The target is a thiol-disulfide isomerase/thioredoxin from Micromonosporaceae: MADSVVGEGLDRALLERLGVEPGRVTLLQFSTAFCAPCRAVRRISAEVAALLPEVRHVEVDAESHLDEVRALEIGRTPTLLILDAGGRVTRRATGVPTKPQLIAALAGLLAA

The starting design is a 91-residue minibinder: DEEIDWDEAIKNIPLILRFIRRSVRKRIRRLKRKGELTKESLKEAKERFYKLFGAFPEFIKKYYGLKTDDELYKFGDKIFDEIVKEVLRSN

Modelled complex:
Amino acid sequence: MADSVVGEGLDRALLERLGVEPGRVTLLQFSTAFCAPCRAVRRISAEVAALLPEVRHVEVDAESHLDEVRALEIGRTPTLLILDAGGRVTRRATGVPTKPQLIAALAGLLAA
Amino acid sequence: DEEIDWDEAIKNIPLILRFIRRSVRKRIRRLKRKGELTKESLKEAKERFYKLFGAFPEFIKKYYGLKTDDELYKFGDKIFDEIVKEVLRSN
């Protein structure tokens, strides 16, 4: 049994349960089944991540992760969180961005 | 954390272009380091550059006073060529 991380603990353990690995920027998407806007965010996020090797897309089924949804204050789907390489949530949004909007948001985070 | 303002994010074209340059430069440097820099891999890198750069055609044209798509592609080609030259000249 691996020990829980202490000190930075809750956020790290929570991110591990969501499949988020440190070292890259993560587009963390919360979705539900039968959600057309969720499919749009998935497609756009995957396209952008494929173009940017420093960016990963991780999609989480909100109904299977209710504790994490509560901890991160996810109120609706789709919700997209942008996590830095250290796993800290830096930005969030609901709704469906366009591809240029998503690239621009990442530029503001990563070029700063 | 802060909620994303999608409309505000897209306004800073110089920042977006700096980001794109950095991302593409890293890709080309990685290819060179691995001995994988070929005419084919450079063509693929240019295609990826344009998938990023080409997402902003009207914003870039407006910001830089470019009138036509031909001018836009010349501008983009110049950027990509500068990145390749930079990587090939560095050790």

The site spans a target strand around T90 to A93, a largely non-polar helix from K99 to A111, and a neighbouring patch from L51 to E54. The binder's N-terminal loop pairs with the strand, its first two helices lie against the target helix, and its third reaches L51 and P100. All structures, and all judgements of whether binding rises, falls or holds, are computed rather than measured.

## Step 1: position 1

Replacing D with N at binder position 1 leaves the predicted interaction essentially unchanged. D1 touches target V89 and T90 and forms a salt bridge with R92, whereas neutral N1 makes no lasting contact. Binder E2 also loses its backbone hydrogen bond to T90. These terminal contacts appear dispensable, and the starting design remains the current lead.

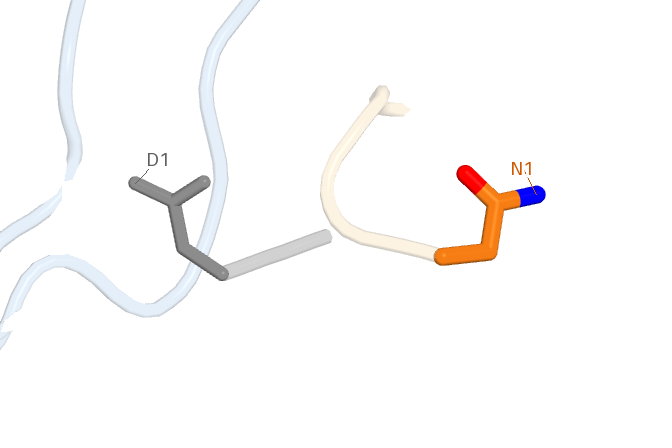
D to N at position 1, with the old binder overlaid on the new pose; close-ups show old side chains in gray, new ones in orange and target residues in blue, though none is near enough here. Only one of the repeated predictions is pictured each time, with dashes for its possible hydrogen bonds; some don't hold up in repeat predictions, and the text doesn't count them.

## Step 2: positions 2, 19 and 55

With E to N at position 2, F to Q at 19 and A to M at 55, predicted target engagement is greatly reduced. The variant has no reliable pose, so its contacts cannot be read. In the current lead, F19 lies among target L52, L106, A107, L110 and A111. A polar amide may suit that hydrophobic surface poorly, but the three replacements cannot be separated.

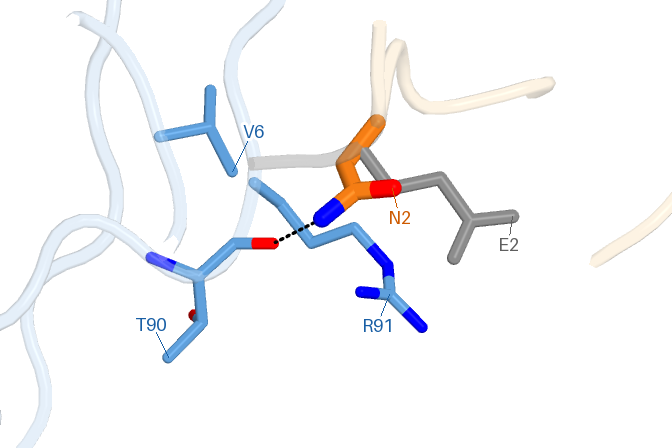
E to N at position 2, with target V6, T90 and R91.

## Step 3: positions 19 and 22

In the variant with F to V at position 19 and R to F at 22, binding is predicted to be disfavoured. The shorter V19 no longer reaches target L52 or L106. F22 cannot donate the hydrogen bond that R22 makes to the backbone of target L110, and only grazes E54. Either loss could matter, and a new salt bridge from binder K26 to E54 does not rescue the variant.

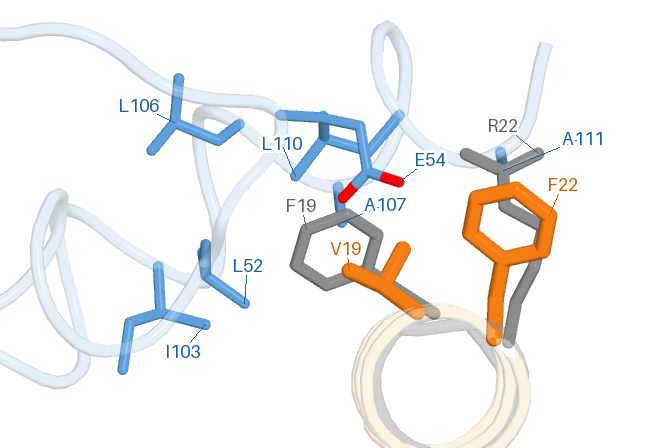
F to V at position 19 and R to F at 22, with target L52, E54, A107, L110 and A111.

## Step 4: positions 55 and 56

With A to T at position 55 and F to W at 56, the binder is expected to hold the target much more loosely. T55 still touches target P100, W56 still meets P100, I103 and A104, and binder L15 merely shifts from A107 to G108. The contacts do not explain so large a drop.

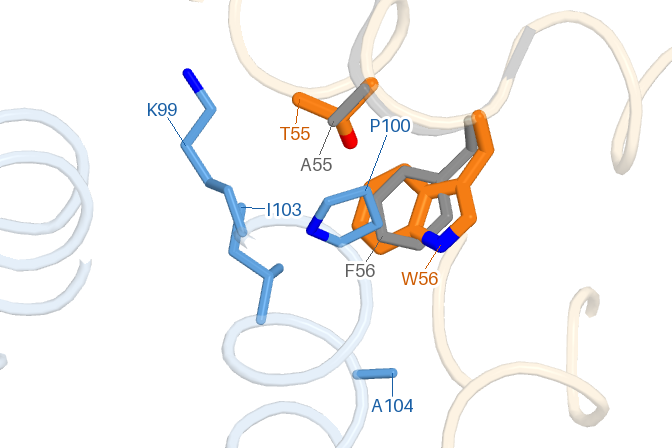
A to T at position 55 and F to W at 56, with target K99, P100, I103 and A104.

## Step 5: positions 1, 2 and 52

Replacing D with E at position 1, E with V at 2 and L with V at 52 lowers predicted affinity. The terminal residues keep their contacts. The smaller V52 retains target L51 and I103 but loses target L52, while binder A55 parts from P100 and F56 from A104. Looser packing around the third helix is a plausible cause.

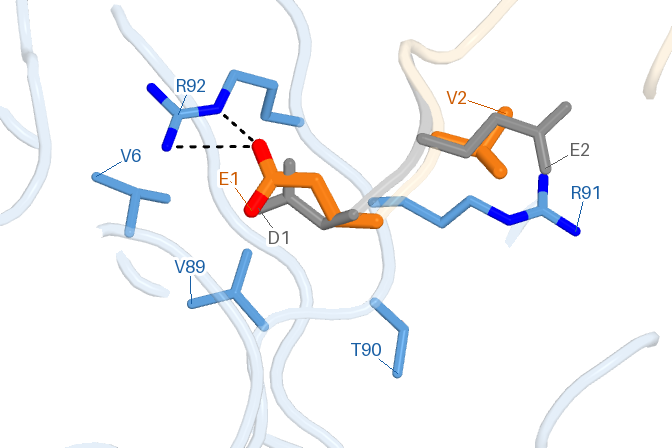
D to E at position 1 and E to V at 2, with target V89, T90, R91 and R92.

## Step 6: positions 1 and 48

Together, D to N at position 1 and R to Y at 48 strengthen the predicted interaction. N1 again gives up the salt bridge to target R92. Where R48 donates a hydrogen bond to the backbone of target A50, Y48 bonds to the backbone of L51 and also rests against that residue. A salt bridge forms between binder K26 and target E54, and binder L52 loosens from target L52.

Since N1 alone makes no clear difference in step 1, the gain probably comes from tyrosine, which offers both a hydroxyl and a non-polar ring. Both replacements enter the current lead.

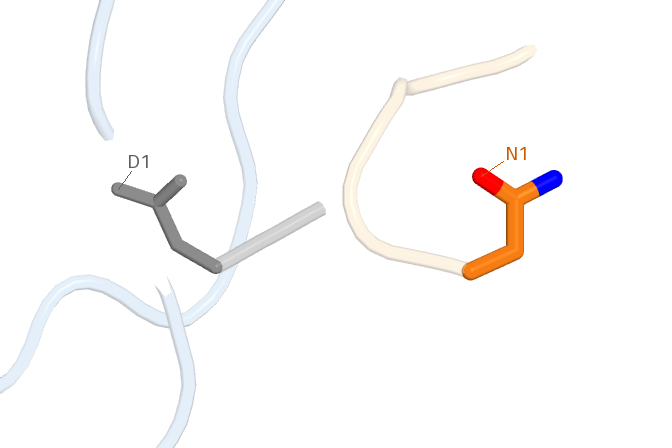
D to N at position 1, with the old binder overlaid on the new pose and no target residue near enough to draw.

## Step 7: positions 18 and 56

With R to F at position 18 and F to Y at 56, predicted engagement falls below that of the current lead. F18 makes fuller contact with target A111. Y56 gains hydrogen bonds to the backbone of P100 and A104 but loses I103, and binder L52 withdraws from target L51. The new bonds bring no net benefit, and which replacement is responsible is unclear.

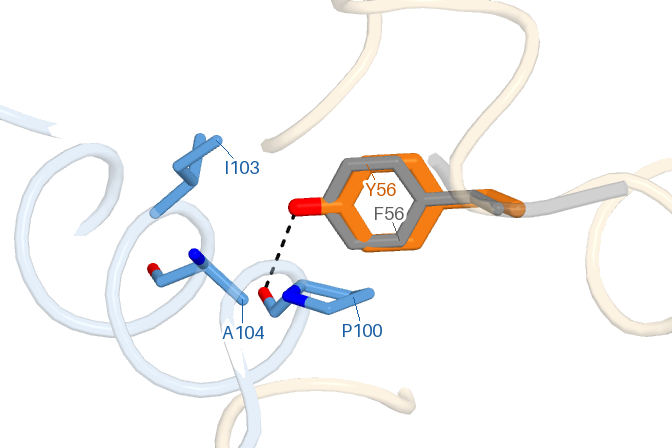
F to Y at position 56, with target P100, I103 and A104.

## Step 8: positions 2, 11 and 55

In the variant with E to N at position 2, K to R at 11 and A to L at 55, binding is predicted to be favoured. N2 keeps the backbone pairing with target R92, and position 11 has no stable target contact before or after. A55 only brushes P100 and I103, whereas the longer L55 settles against K99 and P100. Binder L15 also regains A107. Added non-polar contact at 55 is the likeliest explanation, though it is not isolated. All three replacements are carried forward.

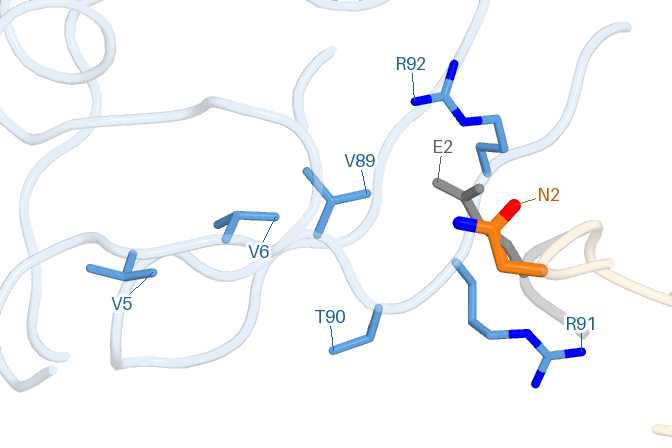
E to N at position 2, with target V89, T90, R91 and R92.

## Step 9: position 52

With L to W at position 52, the binder is expected to bind far more loosely. W52 presses against target L51, L52 and I103, which the leucine touches only lightly, but binder Y48 loses its hydrogen bond to L51. The bulky indole may crowd this patch and disturb its neighbour.

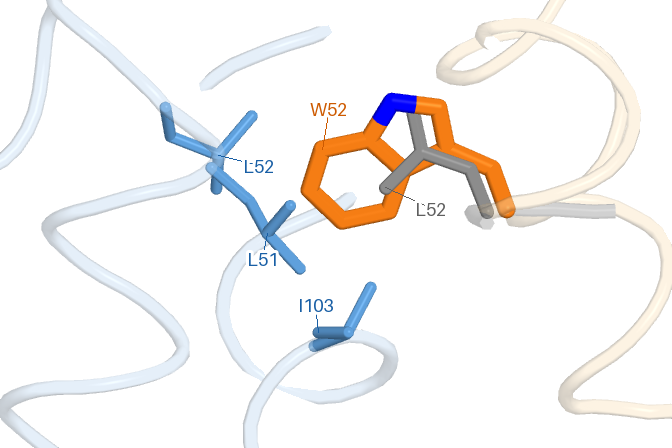
L to W at position 52, with target L51, L52 and I103.

## Step 10: positions 19 and 56

Replacing F with Y at both positions 19 and 56 keeps predicted affinity about the same. Y19 retains target L52, A107 and L110 and adds a hydrogen bond to E54, while binder K26 loses its salt bridge to that residue. Y56 again trades I103 for backbone hydrogen bonds, and binder L55 leaves K99. Gains and losses may cancel, and the current lead stands.

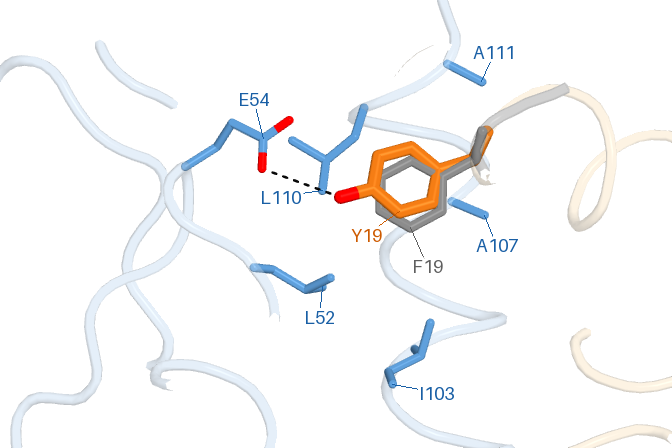
F to Y at position 19, with target L52, E54, A107 and L110.

## Step 11: position 51

Replacing K with R at position 51 has no clear effect on the predicted interaction. Both side chains lie against target L51, presumably through the aliphatic stem they share. The replacement is not kept.

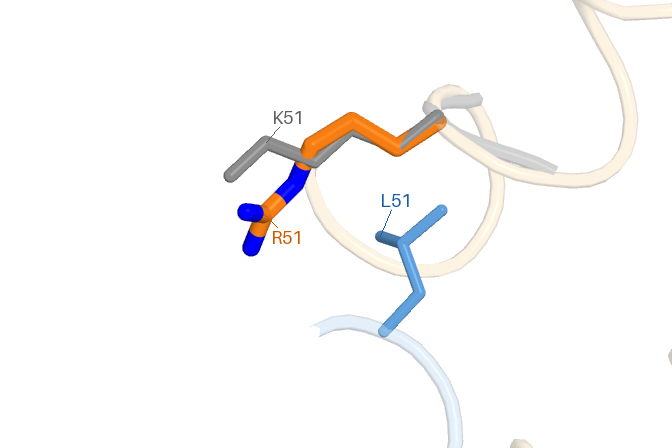
K to R at position 51, with target L51.

## Step 12: positions 2, 4 and 56

With N to D at position 2, I to A at 4 and F to A at 56, predicted engagement drops sharply, and no dependable pose emerges. In the current lead, I4 nestles among target I82, R91, R92 and A93, and F56 covers P100 and I103. Trimming both to alanine probably removes hydrophobic anchors from separate parts of the interface, although the added charge at position 2 may contribute.

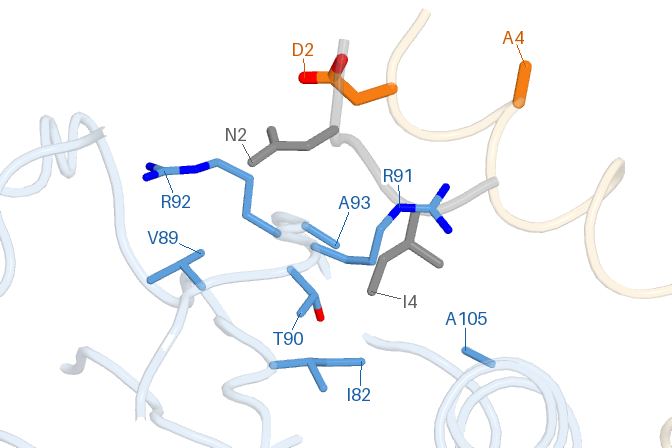
I to A at position 4 and N to D at 2, overlaid on the earlier design's pose, with target I82, R91, R92 and A93.

## Step 13: position 70

With D to E at position 70, binding is predicted to be essentially unaffected. Neither residue, in the binder's fifth helix, holds a contact with the target, and the charge is conserved. The current lead keeps D70.

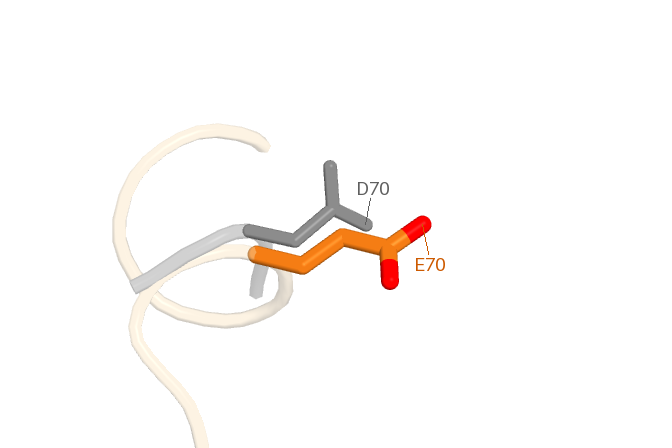
D to E at position 70, with no target residue near enough to draw.

## Step 14: positions 19 and 55

With F to Q at position 19 and L to A at 55, the binder is expected to bind more loosely. Q19 touches target A107 and G108 but loses L52 and L110, and A55 meets I103 in place of K99 and P100. The binder's N-terminal region also shifts, with W6 gaining hydrogen bonds to T94 and Q101 but leaving A105. Both replacements remove hydrophobic surface, so either may account for the decline.

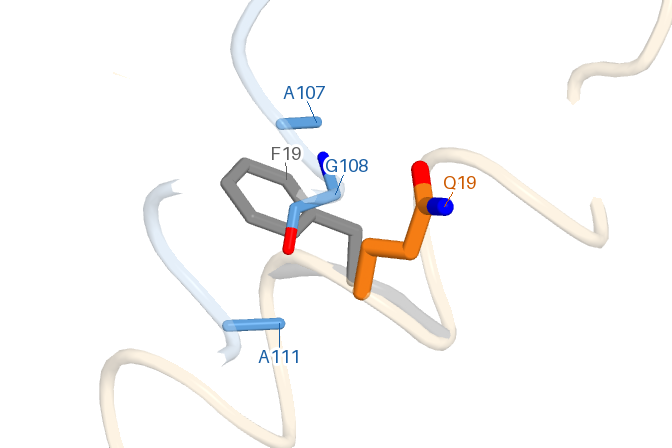
F to Q at position 19, with the old binder overlaid on the new pose, beside target A107, G108 and A111.

## Step 15: position 3

Replacing E with K at position 3 leaves predicted affinity much as it is. E3 only skims target R91 to T94, and K3 only skims R92. Such marginal contact may be why the charge reversal is tolerated. It is not carried forward.

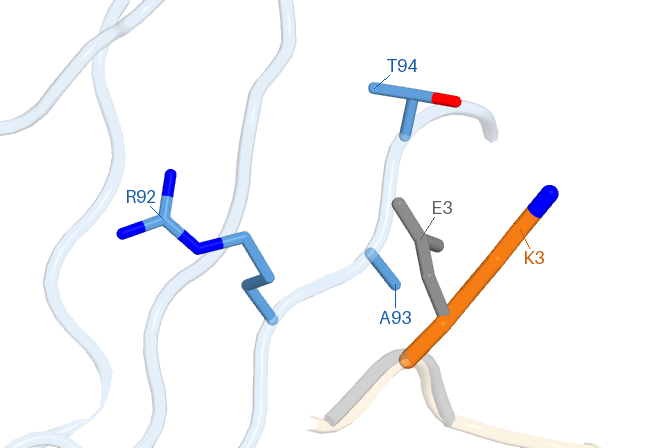
E to K at position 3, with target R92, A93 and T94.

## Step 16: position 15

Replacing L with Y at position 15 weakens the predicted interaction. L15 lies across target A107 and G108, whereas Y15 keeps only G108. These small residues form a shallow surface that seems to suit leucine better than a long, rigid ring.

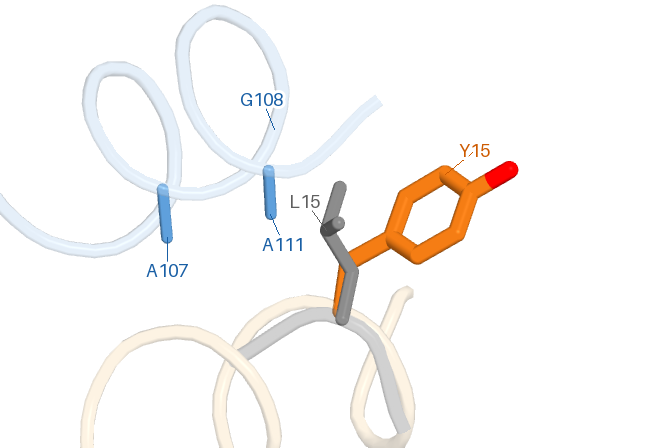
L to Y at position 15, with target A107, G108 and A111.

## Step 17: position 19

With F to M at position 19, predicted engagement improves on the current lead. M19 keeps target A107 and L110, gives up L52 and gains A111, which binder R18 now also contacts. Methionine is long and non-polar but flexible, and may follow the end of the target helix more closely than a ring. The replacement is kept.

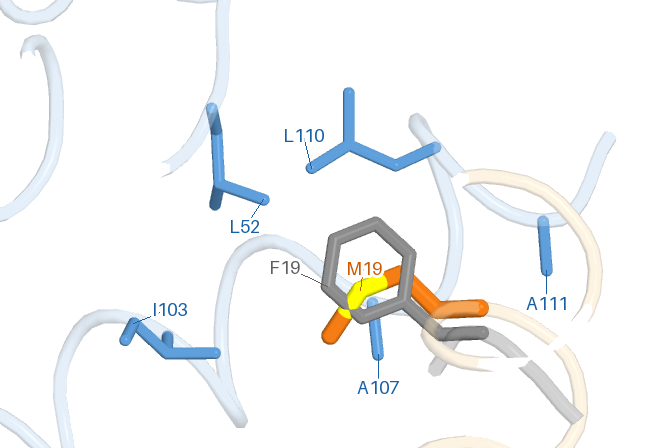
F to M at position 19, with target L52, A107, L110 and A111.

## Final design

The best design carries N1, N2, R11, M19, Y48 and L55. It is predicted to bind far better than the start, with a confidently modelled interface.

Its sequence is: NNEIDWDEAIRNIPLILRMIRRSVRKRIRRLKRKGELTKESLKEAKEYFYKLFGLFPEFIKKYYGLKTDDELYKFGDKIFDEIVKEVLRSN

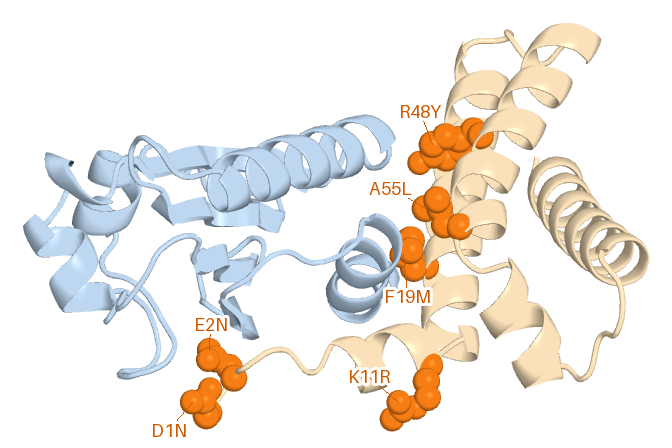
The final complex, with the target in pale blue, the binder in pale orange and side chains that differ from the start as orange spheres.

## What the target wants

The predictions favour backbone pairing between binder positions 2 and 4 and target R92, with hydrophobic I4 beside I82 and A93. Binder W6, A9, I10 and I16 provide non-polar cover from target P97 to A105, although they were never varied. Farther along the target helix, leucine is favoured at binder position 15 and methionine at 19, with R22 hydrogen bonding to the backbone at the helix end.

Near target L51, the predictions favour tyrosine at binder position 48 and leucine at 52. Near target P100, they favour leucine at 55 and phenylalanine at 56, on the evidence of combined replacements. Binder positions 1, 3, 51 and 70 tolerate the replacements tried.

The clearest things to avoid are tryptophan at 52 and tyrosine at 15, each unfavourable alone. Valine or glutamine at 19, alanine at 4 or 56, and tryptophan at 56 appear only in unfavourable combinations. Overall, the predictions favour well-fitted non-polar side chains, while extra bulk or extra hydrogen bonds do not reliably help.